Mutations at a minibinder interface with CutA

One helical arginine of the bacterial cation tolerance protein CutA meets both a strand and a helix of the starting minibinder, offering a charged tip for salt bridges and an aliphatic stem for packing. All structures here are computed, and every effect on binding comes from calculation rather than experiment.

Target sequence: MRASHQKIVVVLVTCPTRAAAERLARALVARRLAACANVVPGLTSLFWWKGKLDRCPETLLLLKTTSAGFEPLRRAVLALHPYEVPEIIALPVSAAHPPYRRWVSSSVRAAPSA

Starting binder: QSPVYANLTRDKDGDYKLNKIEQSDGSVSDDKIFDAVAEAIVALDAADAGLGAGEITVDITKYLEKDQ

Modelled complex:
């Protein structure tokens, strides 16, 4: 096996409630689709909808996983998320404390290989 | 343990959406079911069976766990 530098990502998922975010977080971590989840209540979302600037309260779910783990995580979130079109976006981590990067990579299930 | 089934819709892109859960006695908590569905999705994706769009019912009983 070749040495690899498994890249990690932070995935942002916006949930309608703290309870919805916590339920997703628990499932994703328990099934090793994410190494870690942070549930951040108190989000105020502003967006244009049908010509009106809407505002609603939401909860932010921050997930740490591997780049290869994003697609399985996205599919699980989509299946379980209350919204039909949930916000699921990944941000690359440009640098991480090496023991933390290793911990994230070892905590996430292996990506399928062909 | 009574069987627990997840009814899912798979779209044209191969993504799944949970429609409903079927269990005879309701003894399994929603959180454990949520966990089991997440694992079932991973298993379906890994199998890559080439299934078209449509509904599928999956036995998720084997993915139920009491503890983390």

That arginine, target R75, pairs with binder D15 on the second strand and D45 on the first helix. The strand also hydrogen-bonds to the target backbone, while the helix lies against target L33 and L80. Each mutant is compared with the parent sequence, the best design up to that point.

1. D35A and V42R alter the binder's first helix, where D35 pairs with target R26 and contacts A27 and R31, and V42 rests on target L33. The modelled interaction gets weaker, and both are dropped. No reliable pose emerges; a new arginine may suit this arginine-rich surface poorly.

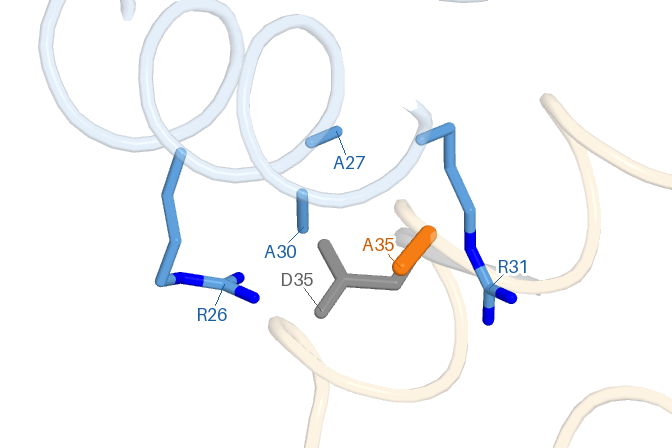
D35A overlaid on the parent pose, with the old side chain gray, the new one orange, and target R26, A27, A30 and R31 blue. These views use one predicted model apiece and draw its polar contacts as dashes; the text counts only contacts that most of the models share.

2. F34D replaces a ring lying on target R23, L24 and L80, while A38I enlarges a residue that grazes target A27, R31 and L80. The pair weakens the predicted interaction and is discarded. The binder cannot be placed with confidence, perhaps because this parent depends on the ring's packing.

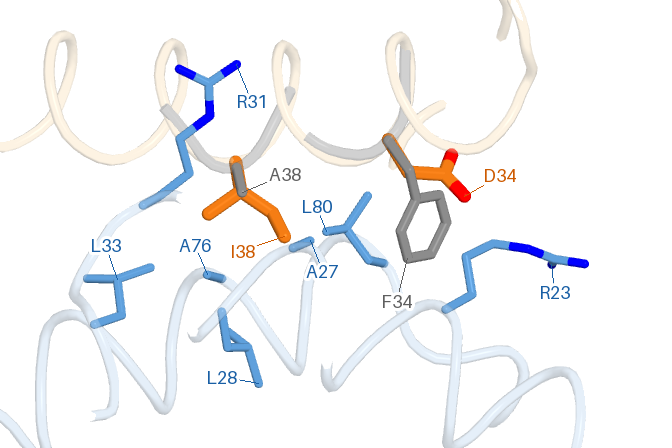
F34D and A38I overlaid on the parent pose near target R23, A27, R31 and L80.

3. V42F enlarges the side chain on target L33, and D67L replaces a second-helix aspartate without a steady partner. The modelled interaction gets stronger, and both enter the parent sequence. F42 reaches target L33, P72, R109 and P112, and L67 meets target A30. Binder Y16 gains a backbone hydrogen bond to target A79, and binder D35 a salt bridge to target R31. Broader nonpolar contact probably helps, though neither mutation is isolated.

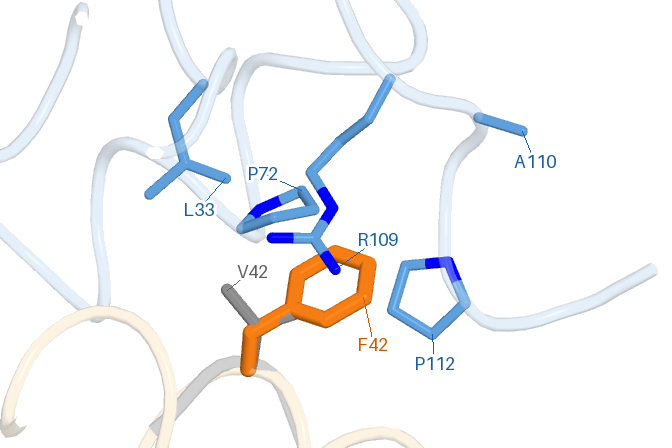
V42F beside target L33, P72, R109 and P112.

4. K32L changes a first-helix lysine with no lasting target contact. The predicted interaction becomes much weaker, so lysine stays. No dependable pose results, and the contacts do not explain the loss.

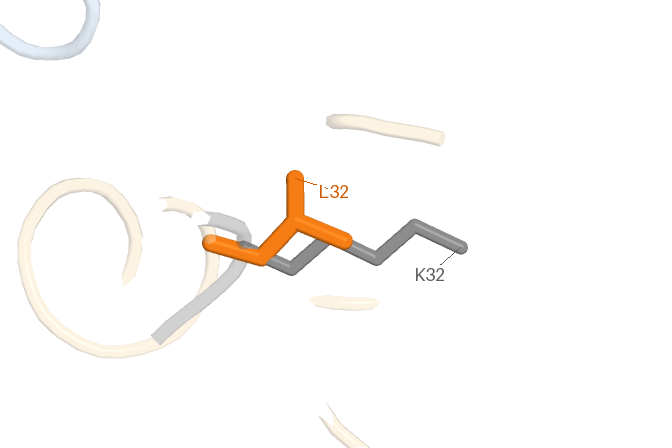
K32L, with no target residue close enough to draw.

5. I21L alters a strand residue without a steady partner, and V37L lengthens a helix residue resting on target L80. Modelled binding weakens sharply, and neither is kept. Placement becomes uncertain; leucine may crowd target L80, or the strand mutation may disturb the binder's fold.

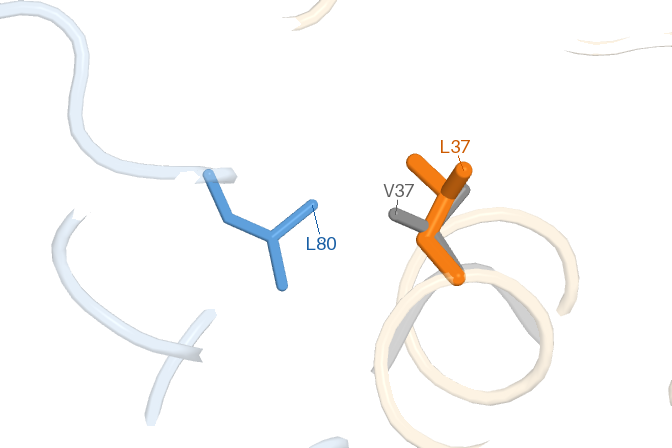
V37L overlaid on the parent pose beside target L80.

6. A38I alone replaces the alanine that brushes target A27, R31 and L80. A stronger modelled interaction makes this the parent sequence. Isoleucine packs against those residues plus target L33 and A76. Filling this largely nonpolar hollow apparently outweighs the loss of hydrogen bonds from binder Y16 and D35 and of binder I41's packing on target R75.

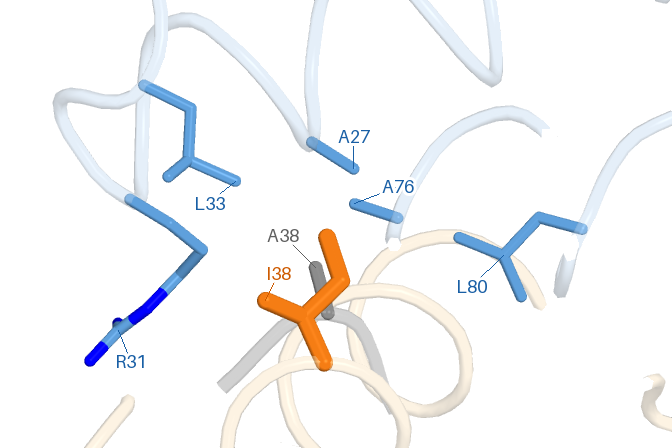
A38I among target A27, R31, L33, A76 and L80.

7. K12E in a loop and A46R in the first helix change the charge of residues that lack steady target contacts. Predicted binding is weaker, and the parent sequence stands. Neither new side chain engages the target, leaving the result unexplained.

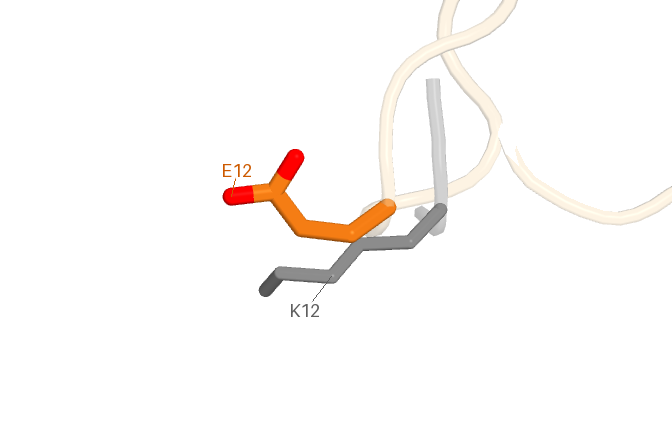
K12E, with no target residue near enough to show.

8. L18Q changes a strand residue whose backbone bonds to target A79, and E39S shortens a glutamate paired with target R31 and R109. The modelled interaction is far weaker, and both are rejected. No convincing pose remains. Serine cannot form those salt bridges, although glutamine could also unsettle the strand.

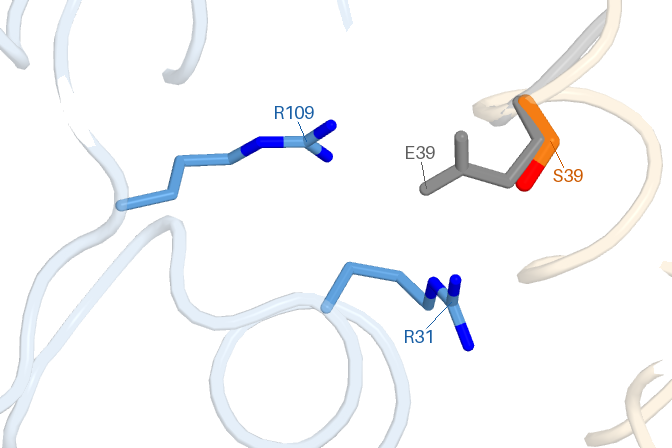
E39S overlaid on the parent pose with target R31 and R109.

9. D15H replaces an aspartate that bridges target R74 and R75, touches L78 and lies near the like-charged E71. Y16W enlarges its neighbor, which skims target R75, L78 and A79. Together they greatly weaken modelled binding and are dropped. The pose is unresolved, and either lost charge pairing or added bulk could be responsible.

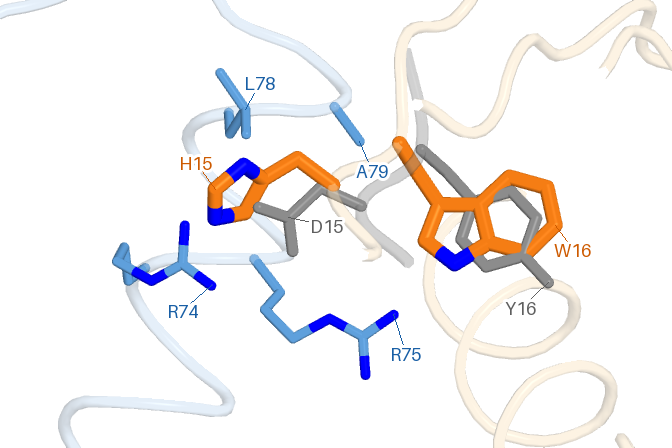
D15H and Y16W overlaid on the parent pose near target R74, R75, L78 and A79.

10. D35A trims an aspartate that now only leans on target R31, and Y63I replaces a second-helix tyrosine currently without a steady partner. The predicted interaction strengthens, and both are carried forward. A35 still touches target R31, while I63 makes no lasting contact. The gain has no evident source, but the failure of mutant 1 now seems attributable to V42R or to that earlier background.

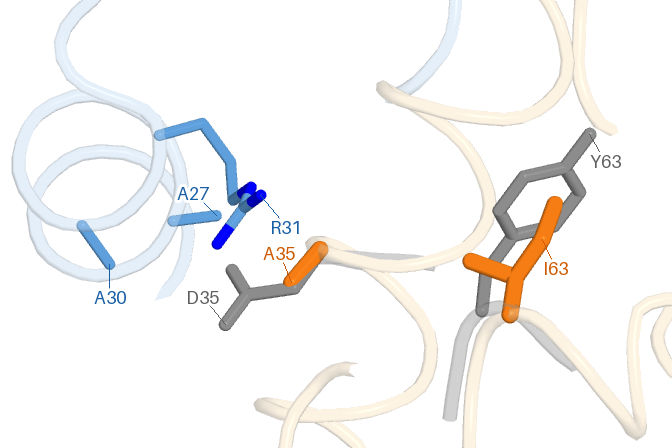
D35A and Y63I with target A27, A30 and R31.

11. D15N neutralizes the partner of target R74 and R75, while F34L shrinks the residue on target R23, A27 and L80. Modelled binding gets much weaker, leaving the parent sequence unchanged. There is no trustworthy pose. Since asparagine preserves aspartate's shape, charge may be what matters, though F34L could contribute.

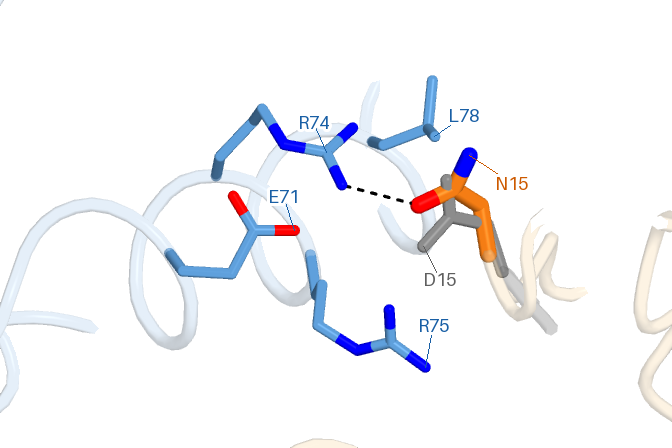
D15N near target E71, R74, R75 and L78.

12. G14W replaces a glycine whose backbone bonds to target R75, and K17R a lysine that bonds to the backbone of target L78, H81 and Y83. The predicted interaction weakens greatly, and neither is retained. The complex is poorly defined, possibly because tryptophan lacks room or arginine's broad tip cannot reproduce lysine's hydrogen bonds.

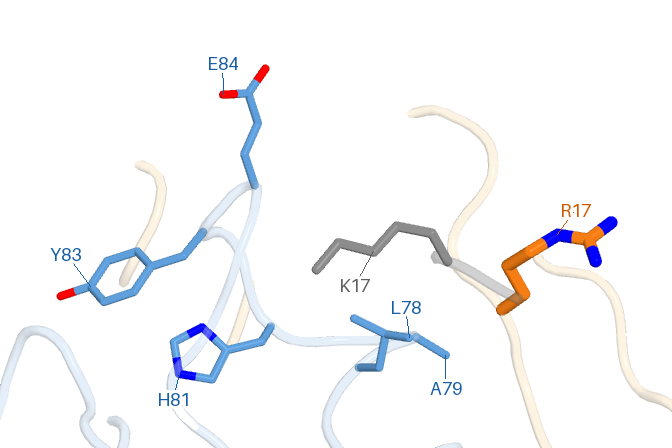
K17R beside target L78, H81 and Y83.

13. D15E lengthens the acid paired with target R74 and R75, and F42Q replaces the ring on target L33, P72 and R109. A far weaker modelled interaction rules out the pair. No secure pose is found; a displaced carboxylate, lost aromatic packing or both may be the cause.

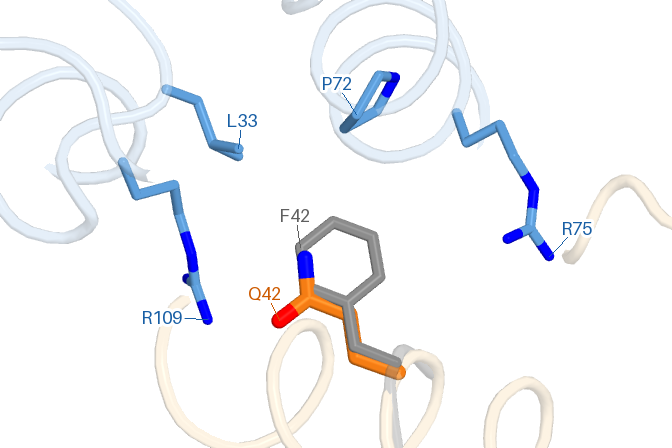
F42Q overlaid on the parent pose near target L33, P72, R75 and R109.

14. F34D removes the ring on target R23, A27 and L80, and I38A cuts back the side chain between target A27, R31, L33, A76 and L80. Predicted binding is much weaker, so the parent sequence holds. The binder has no settled placement, plausibly because adjacent helical turns lose nonpolar bulk together.

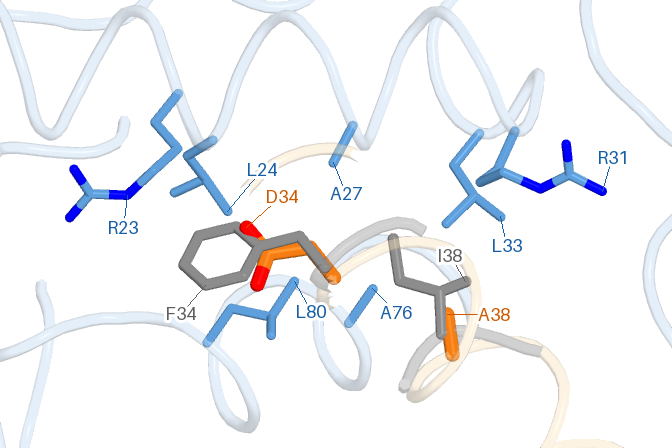
I38A and F34D overlaid on the parent pose near target R23, A27, L33, A76 and L80.

15. D30E extends an acid that just reaches target R23, and F42A removes the ring on target L33, P72 and R109. The modelled interaction weakens markedly, and both are discarded. E30 forms a salt bridge with target R23, but A42 loses steady contact and binder F34 leaves target A27. The new ion pair apparently cannot replace the lost packing.

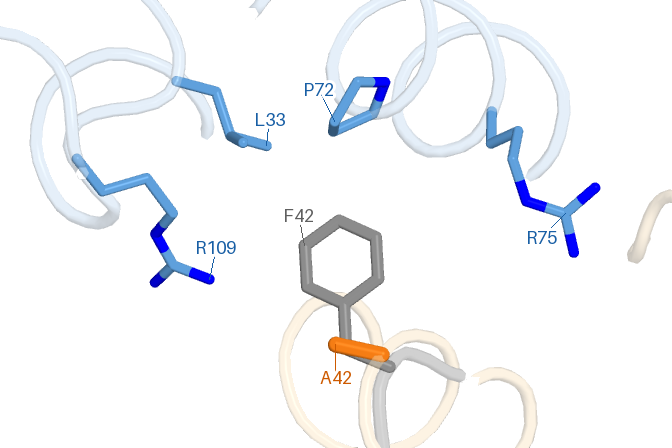
F42A with target L33, P72, R75 and R109.

16. F34D replaces the ring on target R23, A27 and L80, while K66E reverses a second-helix charge without a steady partner. The modelled interaction gets stronger, and both join the parent sequence. D34 retains contact with target R23 and L80, and both it and binder D30 form salt bridges to that arginine. Binder D15 no longer lies close to target E71, and E66 makes no lasting contact. Unlike mutants 2 and 14, this binder has both I38 and F42, which may anchor it enough to trade a ring for charge pairing. K66E may also help by making the binder more negative.

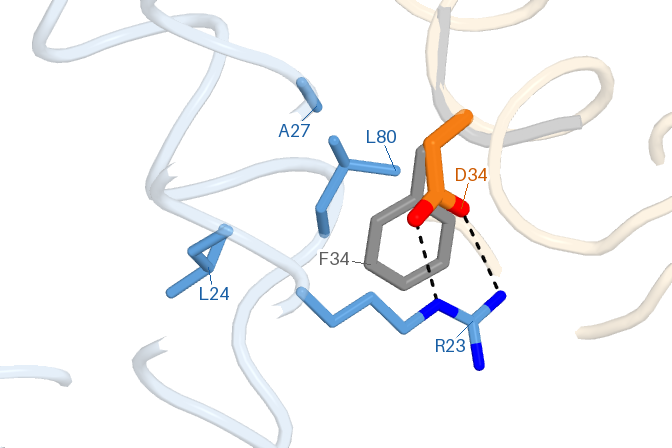
F34D beside target R23, L24, A27 and L80.

17. I38A shortens the residue in the hollow around target A76 and L80, and E39T removes the acid paired with target R31 and R109. Predicted binding becomes far weaker, and neither is adopted. No reliable pose survives. The result echoes mutants 8 and 14, suggesting that packing, charge or both are needed here.

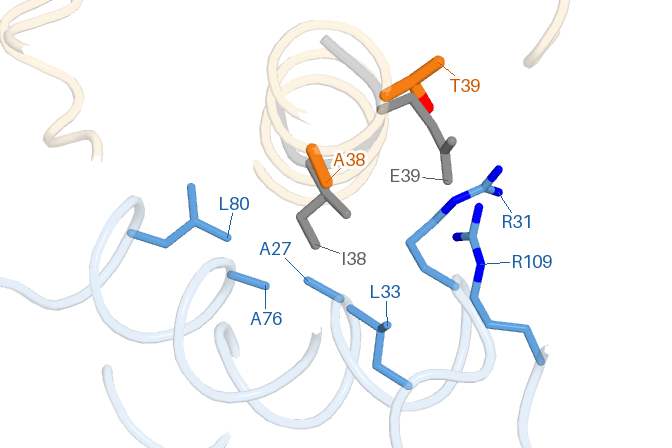
I38A and E39T overlaid on the parent pose near target R31, L33, A76, L80 and R109.

18. D30Q neutralizes a salt-bridge partner of target R23, and A49P alters a loop residue with no steady contact. The modelled interaction is essentially unchanged, and the parent sequence stays. Q30 still lies against target R23 without the salt bridge, perhaps because binder D34 supplies enough countercharge.

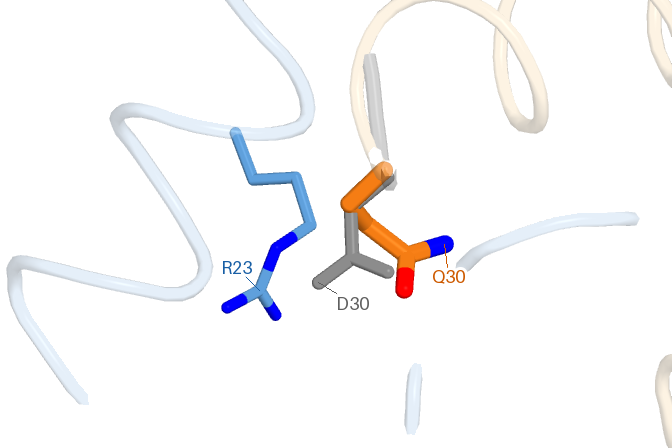
D30Q beside target R23.

19. N7K changes a first-strand residue without a target partner, while D30Q again removes an acid paired with target R23. Predicted binding holds about level, and neither is kept. K7 makes no steady contact and Q30 preserves the packing, again suggesting that this salt bridge is dispensable.

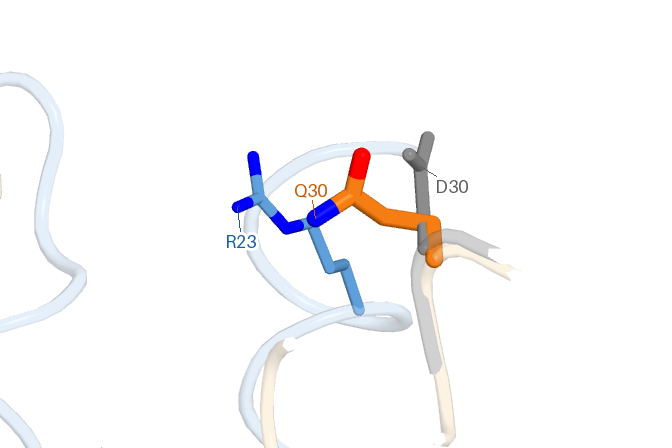
D30Q shown with target R23.

The best design is mutant 16, whose modelled interaction is far stronger than that of the starting binder and whose interface is confidently predicted. It carries F34D, D35A, A38I, V42F, Y63I, K66E and D67L.

Final sequence: QSPVYANLTRDKDGDYKLNKIEQSDGSVSDDKIDAAVIEAIFALDAADAGLGAGEITVDITKILEELQ

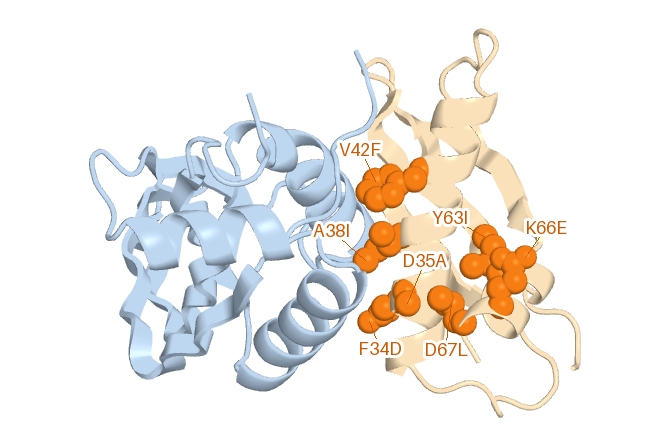
The final complex, with the target pale blue, the binder pale orange and side chains that differ from the start as orange spheres.

The predictions favor a binder helix with nonpolar anchors surrounded by acids. Isoleucine at binder position 38, in the hollow by target L33, A76 and L80, has the most direct support. Phenylalanine at 42 extends the packing toward target P72, and valine at 37 rests on target L80. Around them, binder D31 pairs with target R26, binder E39 with target R31 and R109, and binder D45 with target R75. Aspartate at 34, facing target R23, is favored only in a background holding both I38 and F42. Alanine suffices at 35, and position 30 tolerates a neutral amide.

On the binder strand, the predictions favor keeping G14, the short acid D15 against target R74 and R75, and the hydrogen bonds from K17 and L18 to the target backbone, although these positions change only in double mutants. They disfavor shrinking either anchor, removing the charge at 15 or 39, adding bulk along the strand, or placing arginine at 42. Even residues without target contacts warrant care, since K32L alone greatly weakens the modelled interaction.